The target was a type II toxin-antitoxin system RelE/ParE family toxin from Bacteroidota.

Target sequence: MEIIYKKRFLKDLKSIPAKAQLAIKSVLDSLRNSDSLETANVDYLKMEGQRPGGNYYRIRIGQYRMGIEYVHPDLVVIMVAVRGGFYNAFPPK

Starting antibody Fv, numbered sequentially along each chain: VH: EVQLVQSGAEVKKPGESLKISCKGSGYTFTDHYIGWVRQMPGKGLEWMGMILPGSSYIYYSEKFKVQVTISADKSISTAYLQWSSLKASDTAMYYCARITRGGSDVFDYWGQGTLVTVSS VL: DIVMTQTPLSLSVTPGQPASISCRSSQSLVTEIGDSTLHWYLQKPGQSPQLLIYEVSNRASGVPDRFSGSGSGTDFTLKISRVEAEDVGVYYCMQDLERPFTFGQGTKVEIK

Predicted structure:
């Protein structure tokens, strides 16, 4: 899959410990090398509480959550945060 | 109404195979993880693992990783737990439960349980 | 794995009296911004478990207000202000901070 990265995600990534950055990179490689989110062998879940027709998902990476928008074959990485902060900020309004 | 309906009680001998089922209804089956929980006779609850139906992602608790296989068939909204060779120590009640999609991972709906008895 | 330890393991209560159940975790269940990852389930005799309290203190749908949860860090408490006959069963705490999800051993509540 082709992956598009939002500026927010790139900024978030800089403040994350190096070990967690490597885990996030591994997940992004899995997504890039797969035909779909469903076949990427990543711990994803469709977000609750979004607008009807919303396509926001989160990917669990240890204590971190990565927020994405996914409409096959397009995947946009929006943000990453620790669990608590993530659910206050994602999905977007 | 959300419901999880499990297959009926099983009486087996050591070495036999078994596949028990959990059919979900009243919600989008592929939107929620289904977890499996074991309760040995007179004992507490143990989380075995979970599957997101329609996804390649399956999580196994290390204790159960080589003991069971978790699978699902999204076309009939059914999750499965199976053994290739049962042992007497597999005698237990087995529950399936739906996991929420919110900020917490909790089991909001449970199946009625499947009693598996393995005796020689 | 996070070990969850409940006390007491068994509790016999006179109807109408309060009950208190403790759950202790082997590590903090609080996230970086203060969210708590501790939940309670009730298994009534002959029934499946049911969600009782989530995120320490939030009652699940249909749960009477005589049930309350509190605590933080590693120490959590479930209280029943006035035990009724329908409250008998085994109470389990569970954490979802880390996988595998782990339960306490259970606390059996009986009417004496």
């Amino acid at each position: 899959m082709e992956i598009i990265y939002k500026k927010r995600f790139l900024k978030d990534l800089k403040s994350i410990p190096a070990k967690a950055q490597l885990a996030i990179k591994s997940v992004l490689d899995s997504l890039r090398n797969s035909d779909s989110l469903e076949t990427a062998n990543v711990d994803y879940l469709k977000m609750e509480g979004q607008r009807p027709g919303g396509n926001y998902y989160r990917i669990r990476i240890g204590q971190y959550r990565m927020g994405i928008e996914y409409v096959h074959p397009d995947l946009v990485v929006i943000m990453v945060a620790v669990r608590g902060g993530f659910y206050n900020a994602f999905p977007p309004k | 109404e959300v419901q999880l309906v499990q297959s009926g009680a099983e009486v087996k001998k050591p070495g036999e195979s078994l596949k028990i089922s959990c059919k979900g209804s009243g919600y989008t089956f592929t939107d929620h993880y289904i977890g499996w929980v074991r309760q040995m006779p007179g004992k507490g609850l143990e989380w075995m693992g979970m599957i997101l139906p329609g996804s390649s992602y399956i999580y196994y608790s290390e204790k159960f990783k080589v003991q069971v296989t978790i699978s699902a068939d999204k076309s009939i909204s059914t999750a499965y737990l199976q053994w290739s060779s049962l042992k007497a120590s597999d005698t237990a009640m087995y529950y399936c439960a739906r996991i929420t999609r919110g900020g917490s991972d909790v089991f909001d709906y449970w199946g009625q349980g499947t009693l598996v008895t393995v005796s020689s | 794995d996070i070990v969850m330890t409940q006390t007491p393991l068994s509790l016999s209560v006179t109807p109408g009296q309060p009950a208190s159940i403790s759950c202790r975790s082997s590590q903090s269940l609080v996230t970086e911004i203060g969210d708590s990852t501790l939940h309670w389930y009730l298994q009534k005799p002959g029934q499946s478990p049911q969600l009782l309290i989530y995120e320490v203190s939030n009652r699940a749908s249909g749960v009477p207000d005589r049930f309350s949860g509190s605590g933080s860090g590693t120490d959590f408490t479930l209280k029943i202000s006035r035990v009724e006959a329908e409250d008998v069963g085994v109470y389990y705490c569970m954490q979802d901070l880390e996988r595998p999800f782990t339960f306490g051993q259970g606390t059996k509540v009986e009417i004496k």

All structures and binding outcomes here were predicted by computer, not measured.

The first variant combined heavy-chain Y33I, S56L, R101S and G102M. Y33 had hydrogen-bonded to target D43 and the Y44 backbone, and S56 to the backbone of target E38 and N41. R101 had rested against target L45 and E48, while G102 grazed target E48 and Y87. The variant scored far below the starting design. It could not be placed reliably on the target, so no single swap could be blamed.

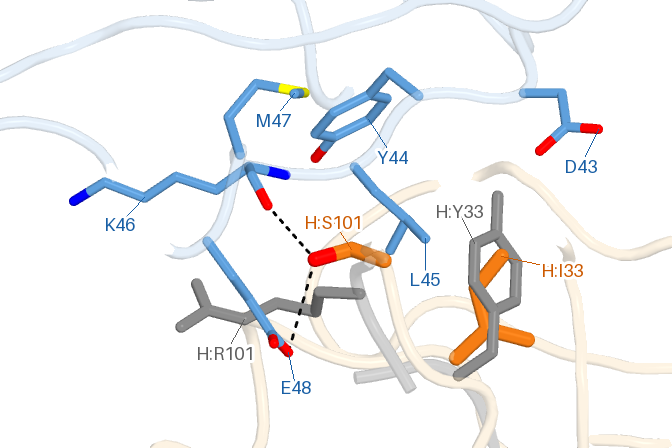
Heavy-chain R101S and Y33I near target D43 through E48, with old side chains in gray, new ones in orange and target residues in blue. Dashes in these pictures mark polar contacts in a single prediction; the text goes by what most predictions agree on, which may be fewer bonds.

Heavy-chain Y57R and R101Q came next. Y57 had lain against target V42 and D43, and R101 against target L45 and E48. The pair was predicted to be strongly deleterious, and no dependable complex emerged. Trading an aromatic ring for a flexible charged side chain may have cost packing, although the two swaps were not separated.

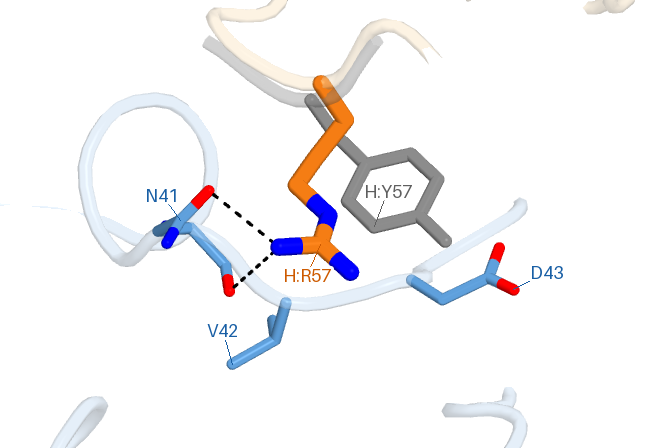
Heavy-chain Y57R beside target N41, V42 and D43.

Heavy-chain Y33F removed the hydroxyl from the tyrosine that bonded to target D43 and Y44, while heavy-chain I99L changed a residue with no lasting contact. Together they were predicted to be neutral, and the starting design remained the current lead. F33 kept the packing on target L45 but lost both hydrogen bonds, and heavy-chain R101 slipped off L45. This suggested that the ring mattered more than its hydroxyl.

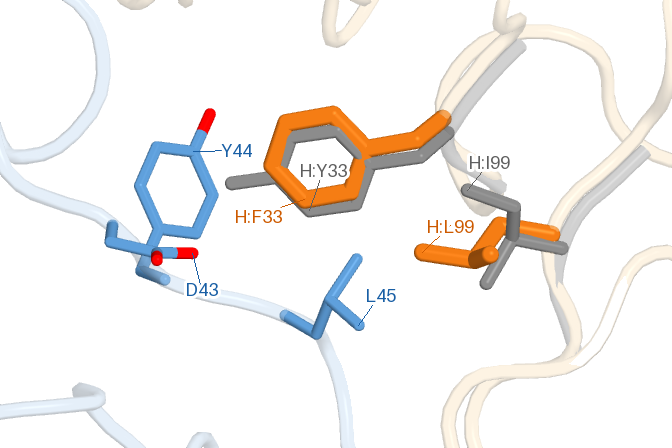
Heavy-chain Y33F and I99L with target D43, Y44 and L45.

The next variant carried heavy-chain D31S, L52Y, S55N and Y57R. D31 had only brushed target L45 and K46, L52 and S55 had sat against target Y44, and Y57 had covered target V42 and D43. It was predicted to bind far worse, with no trustworthy placement. Y57R had now appeared in two large losses, which cast suspicion on it without isolating it.

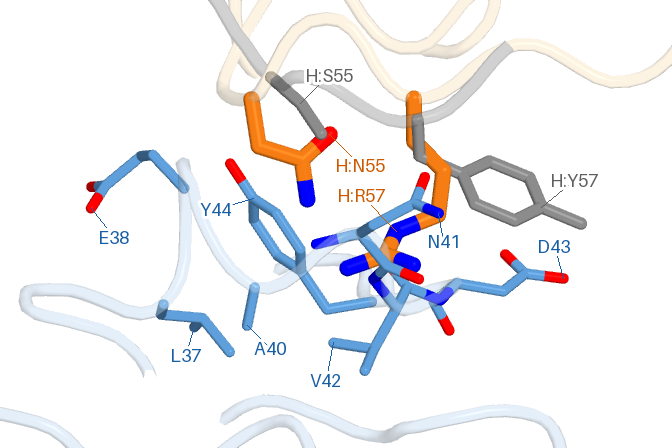
Heavy-chain Y57R and S55N, overlaid on the earlier design's pose, near target E38 and N41 through Y44.

Heavy-chain S56L was then paired with light-chain I33Y. The serine had bonded to the backbone of target E38 and N41 and touched T39, and the isoleucine had leaned on target G84. This variant scored below the current lead. The new light-chain tyrosine covered target G84 and G85 and hydrogen-bonded to N88, but heavy-chain L56 held no steady contact. Heavy-chain L52 also left target Y44, and heavy-chain Y33 shifted from target Y44 and L45 toward R58 and R60. Losing the serine's network probably outweighed the gains.

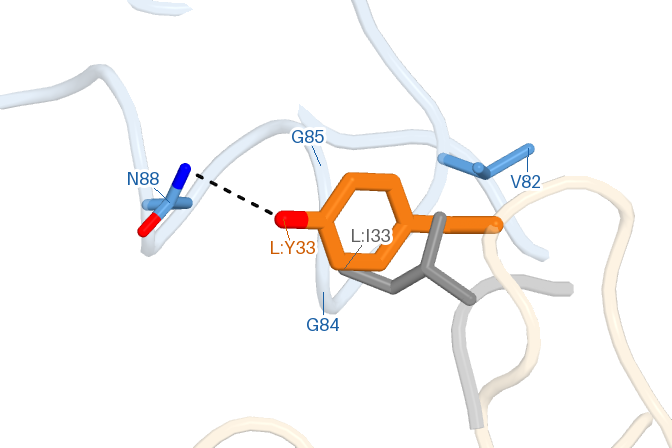
Light-chain I33Y near target V82, G84, G85 and N88.

Heavy-chain G102V and light-chain E32W enlarged two residues: a glycine that skimmed target E48 and Y87, and a glutamate that lay on target V82. The combination was predicted to be very harmful and left the binding geometry uncertain. Both variants that replaced G102 had fared badly, so the CDR-H3 loop may have needed glycine's small size or flexibility, though each carried other swaps.

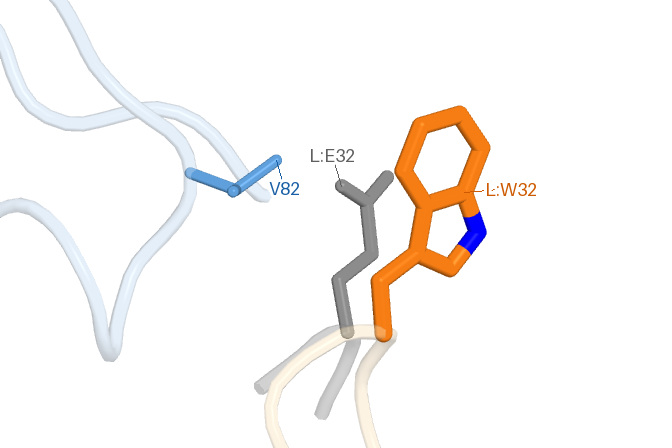
Light-chain E32W beside target V82.

Heavy-chain L52W was tried with light-chain D96N. L52 had contacted target Y44, while D96 had held target R83 through a salt bridge and a backbone hydrogen bond. Predicted binding was far worse. With no reliable complex to inspect, crowding by the tryptophan and loss of the charge both remained possible causes.

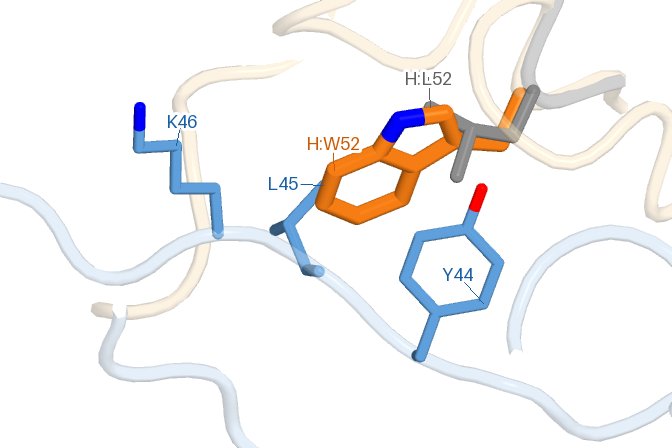
Heavy-chain L52W, overlaid on the earlier design's pose, with target Y44, L45 and K46.

Heavy-chain H32Y and light-chain V56A altered two residues that had no persistent contact with the target. The variant was predicted to bind better and became the current lead, carrying both swaps forward. Y32 just reached target E48, and A56 stayed clear of the interface. So faint a contact did not explain the gain.

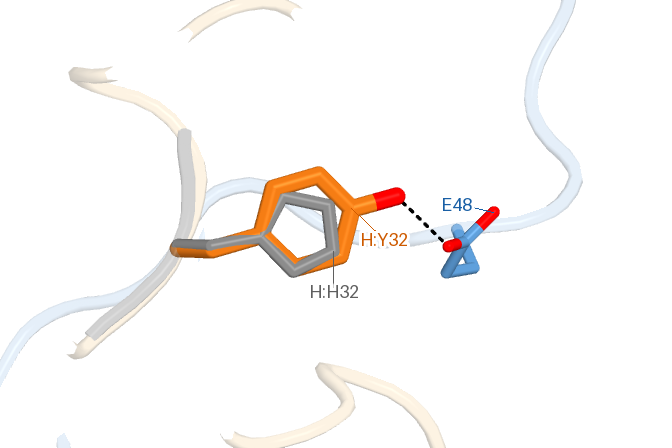
Heavy-chain H32Y near target E48.

On that background came heavy-chain G54R, Y57I and G103I with light-chain L97T. G54 had grazed target E38, and Y57 had packed against target V42 and D43. The backbones of G103 and L97 had bonded to target R83 and Q63, respectively. The variant scored far below the current lead. It yielded no credible binding arrangement, leaving the cause unresolved.

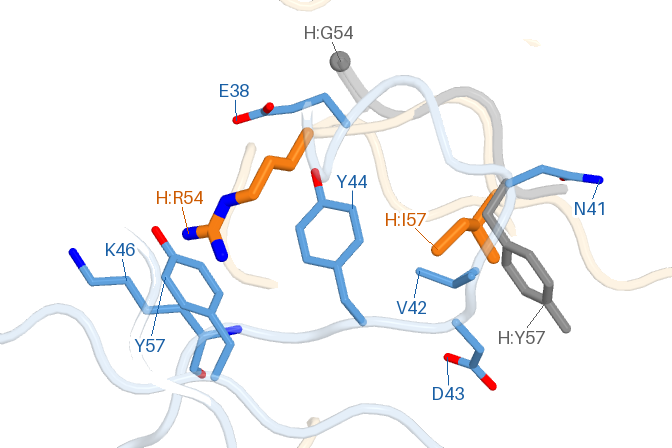
Heavy-chain Y57I and G54R, overlaid on the earlier design's pose, near target E38, N41 through Y44 and K46.

Heavy-chain Y33R, S56H and Y57M were combined with light-chain R99E. The three heavy-chain residues had gripped the target stretch from E38 to L45. R99 had formed a salt bridge with target D43 while sitting near target R58 and R60. These swaps were predicted to be highly deleterious, and the antibody found no convincing position. Reversing the light-chain charge might have suited the target arginines, but it plausibly repelled D43 just as two neighboring rings were removed.

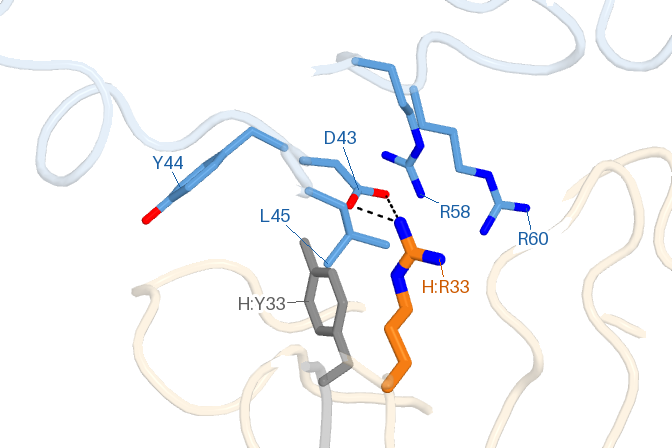
Heavy-chain Y33R among target D43, Y44, L45, R58 and R60.

Another variant joined heavy-chain R101N and G103R to light-chain E32L and I33D. R101 had touched target L45 and E48 and bonded to the K46 backbone, and G103 had made a backbone bond to target R83. E32 and I33 had rested on target V82 and G84, respectively. The set was predicted to be beneficial, and all four swaps entered the current lead.

Heavy-chain N101 preserved the arginine's contacts. Heavy-chain R103 kept the backbone bond, lay against target Y87 and added hydrogen bonds to target N88 and the G84 backbone. Light-chain L32 nestled among target Q63, Y64 and V82, taking over a backbone bond to Q63 from light-chain L97, while light-chain D33 bonded to the backbone of target G84 and G85. Heavy-chain G102 also gained a backbone bond to target Y87. Leucine likely suited the largely nonpolar patch, and aspartate the accessible glycine amides, but the credit belonged to the group.

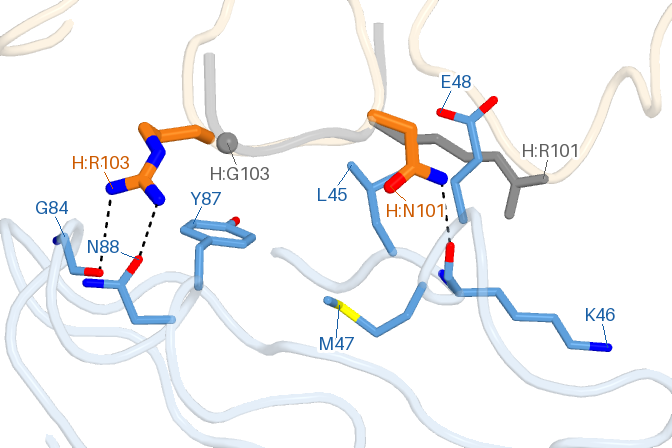
Heavy-chain R101N and G103R with target L45 through E48, G84, Y87 and N88.

Heavy-chain D31V and R103N were tested with light-chain D96Q and R99W. D31 had lightly touched target L45 and K46, and R103 had engaged target R83, G84, Y87 and N88. D96 and R99 had formed salt bridges with target R83 and D43, respectively. The result scored far below the current lead. Both bridges vanished, N103 kept only its backbone bond, and V31 remained marginal. Heavy-chain Y32 also lost a hydrogen bond to target E48. Removing so many polar interactions at once was the likely cost.

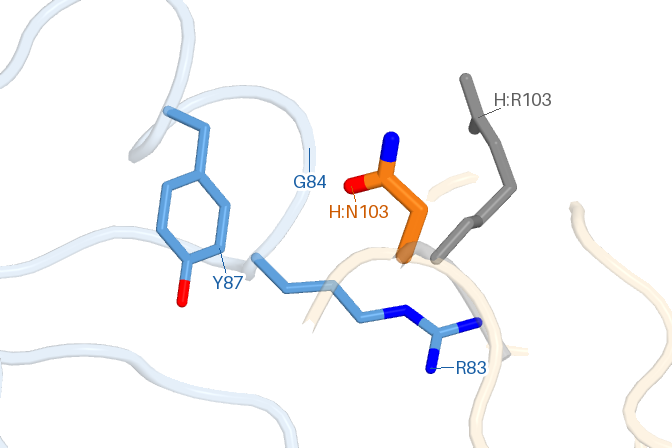
Heavy-chain R103N near target R83, G84 and Y87, with the old binder overlaid on the new pose.

Heavy-chain D105E lengthened an acid that paired with target R60, and light-chain D96Q neutralized the one that paired with target R83. The two were predicted to be helpful and were kept in the current lead. E105 bridged both target R58 and R60. Q96 made only glancing contacts, but light-chain D35 picked up a salt bridge to R83. Heavy-chain Y33 exchanged its bond to target Y44 for one to R58, and heavy-chain R103 lost its bonds to target G84 and N88. Glutamate's extra reach probably helped, with D35 compensating for the missing acid.

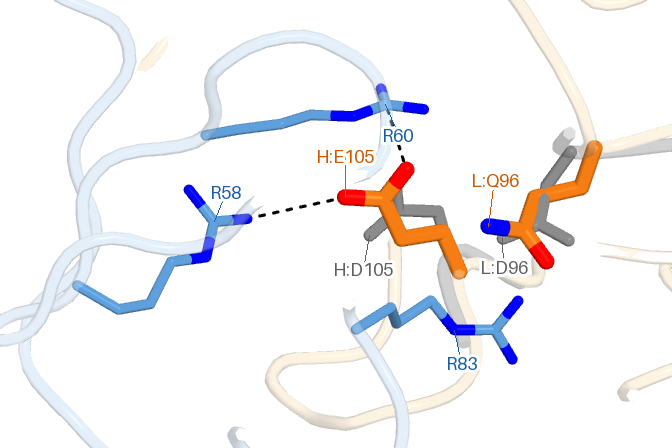
Heavy-chain D105E and light-chain D96Q with target R58, R60 and R83.

Heavy-chain N101W and light-chain L97Y introduced two aromatic rings. N101 had contacted target L45, E48 and the K46 backbone, whereas L97 only skimmed target R60 and Q63. The variant was predicted to bind far worse. W101 spread across target L45 through E48, and Y97 engaged target Q63. However, the K46 hydrogen bond, which both arginine and asparagine had supplied, disappeared, as did heavy-chain Y32's packing on target E48. The added bulk apparently could not replace those interactions.

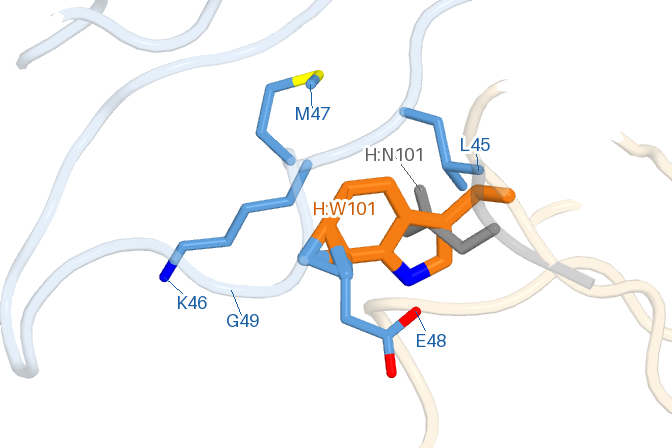
Heavy-chain N101W alongside target L45 through G49.

Light-chain E55W and Q96W followed. E55 had formed a salt bridge with target R83, and Q96 had brushed target R60 and R83. The swaps were predicted to be very harmful. W55 lay against R83 without balancing its charge, W96 hardly reached R60, and heavy-chain G102 lost its bond to target Y87. The region around R83 seemed to prefer an acid to large rings.

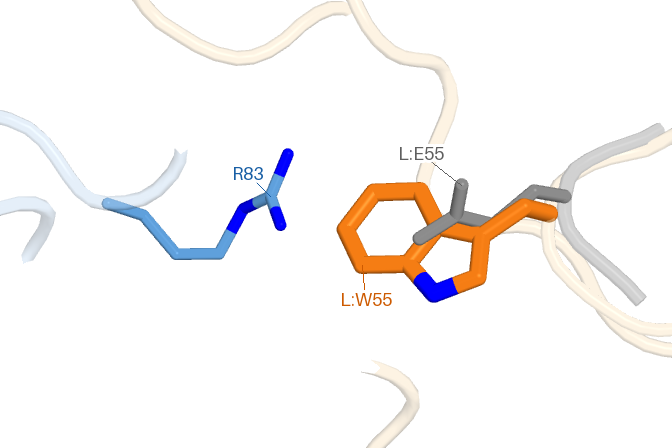
Light-chain E55W beside target R83.

Heavy-chain Y32N and R103V shortened two side chains. Y32 had packed against and hydrogen-bonded to target E48, and R103 had stretched over target R83, G84 and Y87. This pair scored below the current lead. N32 only grazed target L45 and E48, while V103 retained the R83 backbone bond and the Y87 packing. Reduced reach at either position could have accounted for the drop.

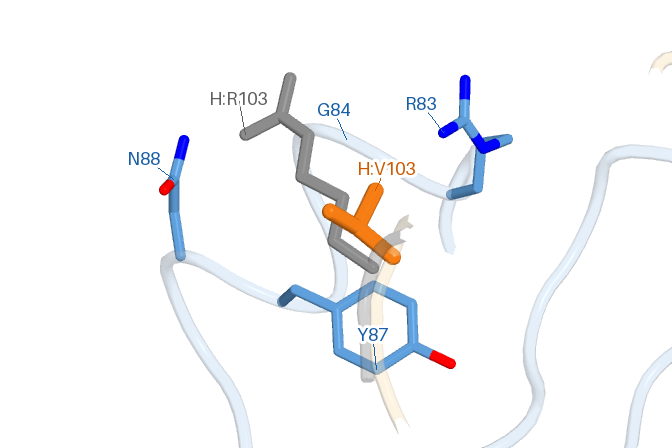
Heavy-chain R103V with target R83, G84, Y87 and N88.

Heavy-chain L52N was combined with the light-chain reversion Q96D. L52 had sat on target Y44 and L45, and Q96 had been in slight contact with target R60 and R83. The combination was predicted to be harmless but brought no gain, so the current lead stood. D96 recovered its salt bridge and backbone bond to R83, and N52 bonded to the Y44 backbone. Meanwhile the leucine's packing was gone, and heavy-chain S56 let go of target E38 and T39. Gains and losses may have cancelled.

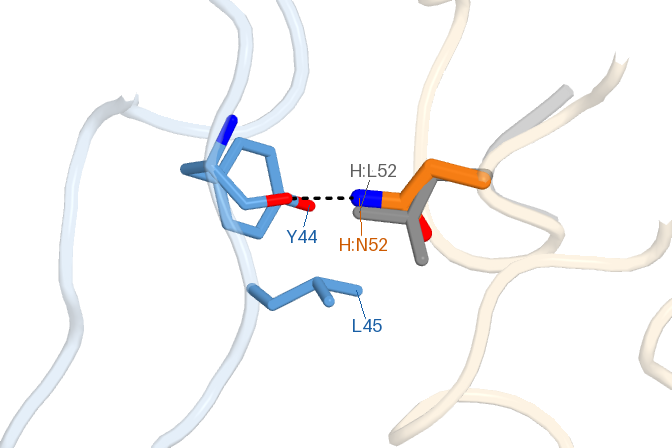
Heavy-chain L52N near target Y44 and L45.

The best design overall carried heavy-chain H32Y, R101N, G103R and D105E with light-chain E32L, I33D, V56A and D96Q. It was predicted to bind far better than the start, with a confidently modelled interface.

Final sequence: VH: EVQLVQSGAEVKKPGESLKISCKGSGYTFTDYYIGWVRQMPGKGLEWMGMILPGSSYIYYSEKFKVQVTISADKSISTAYLQWSSLKASDTAMYYCARITNGRSEVFDYWGQGTLVTVSS VL: DIVMTQTPLSLSVTPGQPASISCRSSQSLVTLDGDSTLHWYLQKPGQSPQLLIYEASNRASGVPDRFSGSGSGTDFTLKISRVEAEDVGVYYCMQQLERPFTFGQGTKVEIK

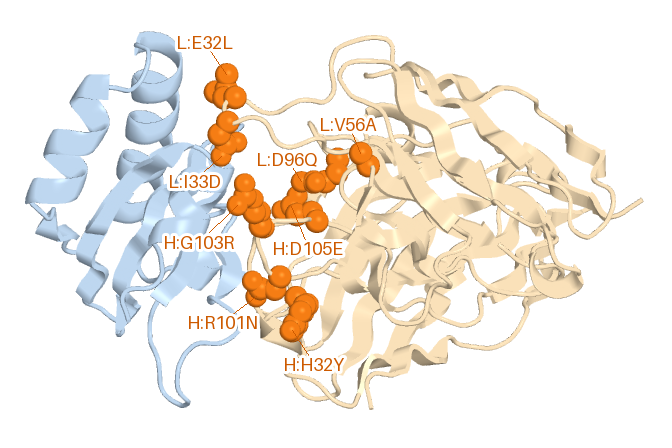
The whole final complex, with the target in pale blue, the binder in pale orange and side chains that differ from the start as orange spheres.

The predictions favored acids facing the target's arginines: heavy-chain E105 at target R58 and R60, and light-chain D35 and E55 at target R83. Light-chain R99 supplied the opposite charge for target D43, while light-chain position 96 accommodated glutamine or aspartate. As a group, the predictions also favored a nonpolar light-chain L32 against target Y64 and V82, a hydrogen-bond acceptor at light-chain 33 for target G84 and G85, a long heavy-chain R103 over target Y87, and a polar heavy-chain residue 101 able to bond to the target K46 backbone.

Along target E38 to E48, the best-scoring design used aromatic rings at heavy-chain 32, 33 and 57 and a small polar serine at heavy-chain 56. The predictions disfavored variants that removed those rings, broke several salt bridges together, replaced heavy-chain G102, enlarged heavy-chain S56 or put tryptophan into the interface. Because every variant combined swaps, these preferences were firmer for the combinations than for any one residue.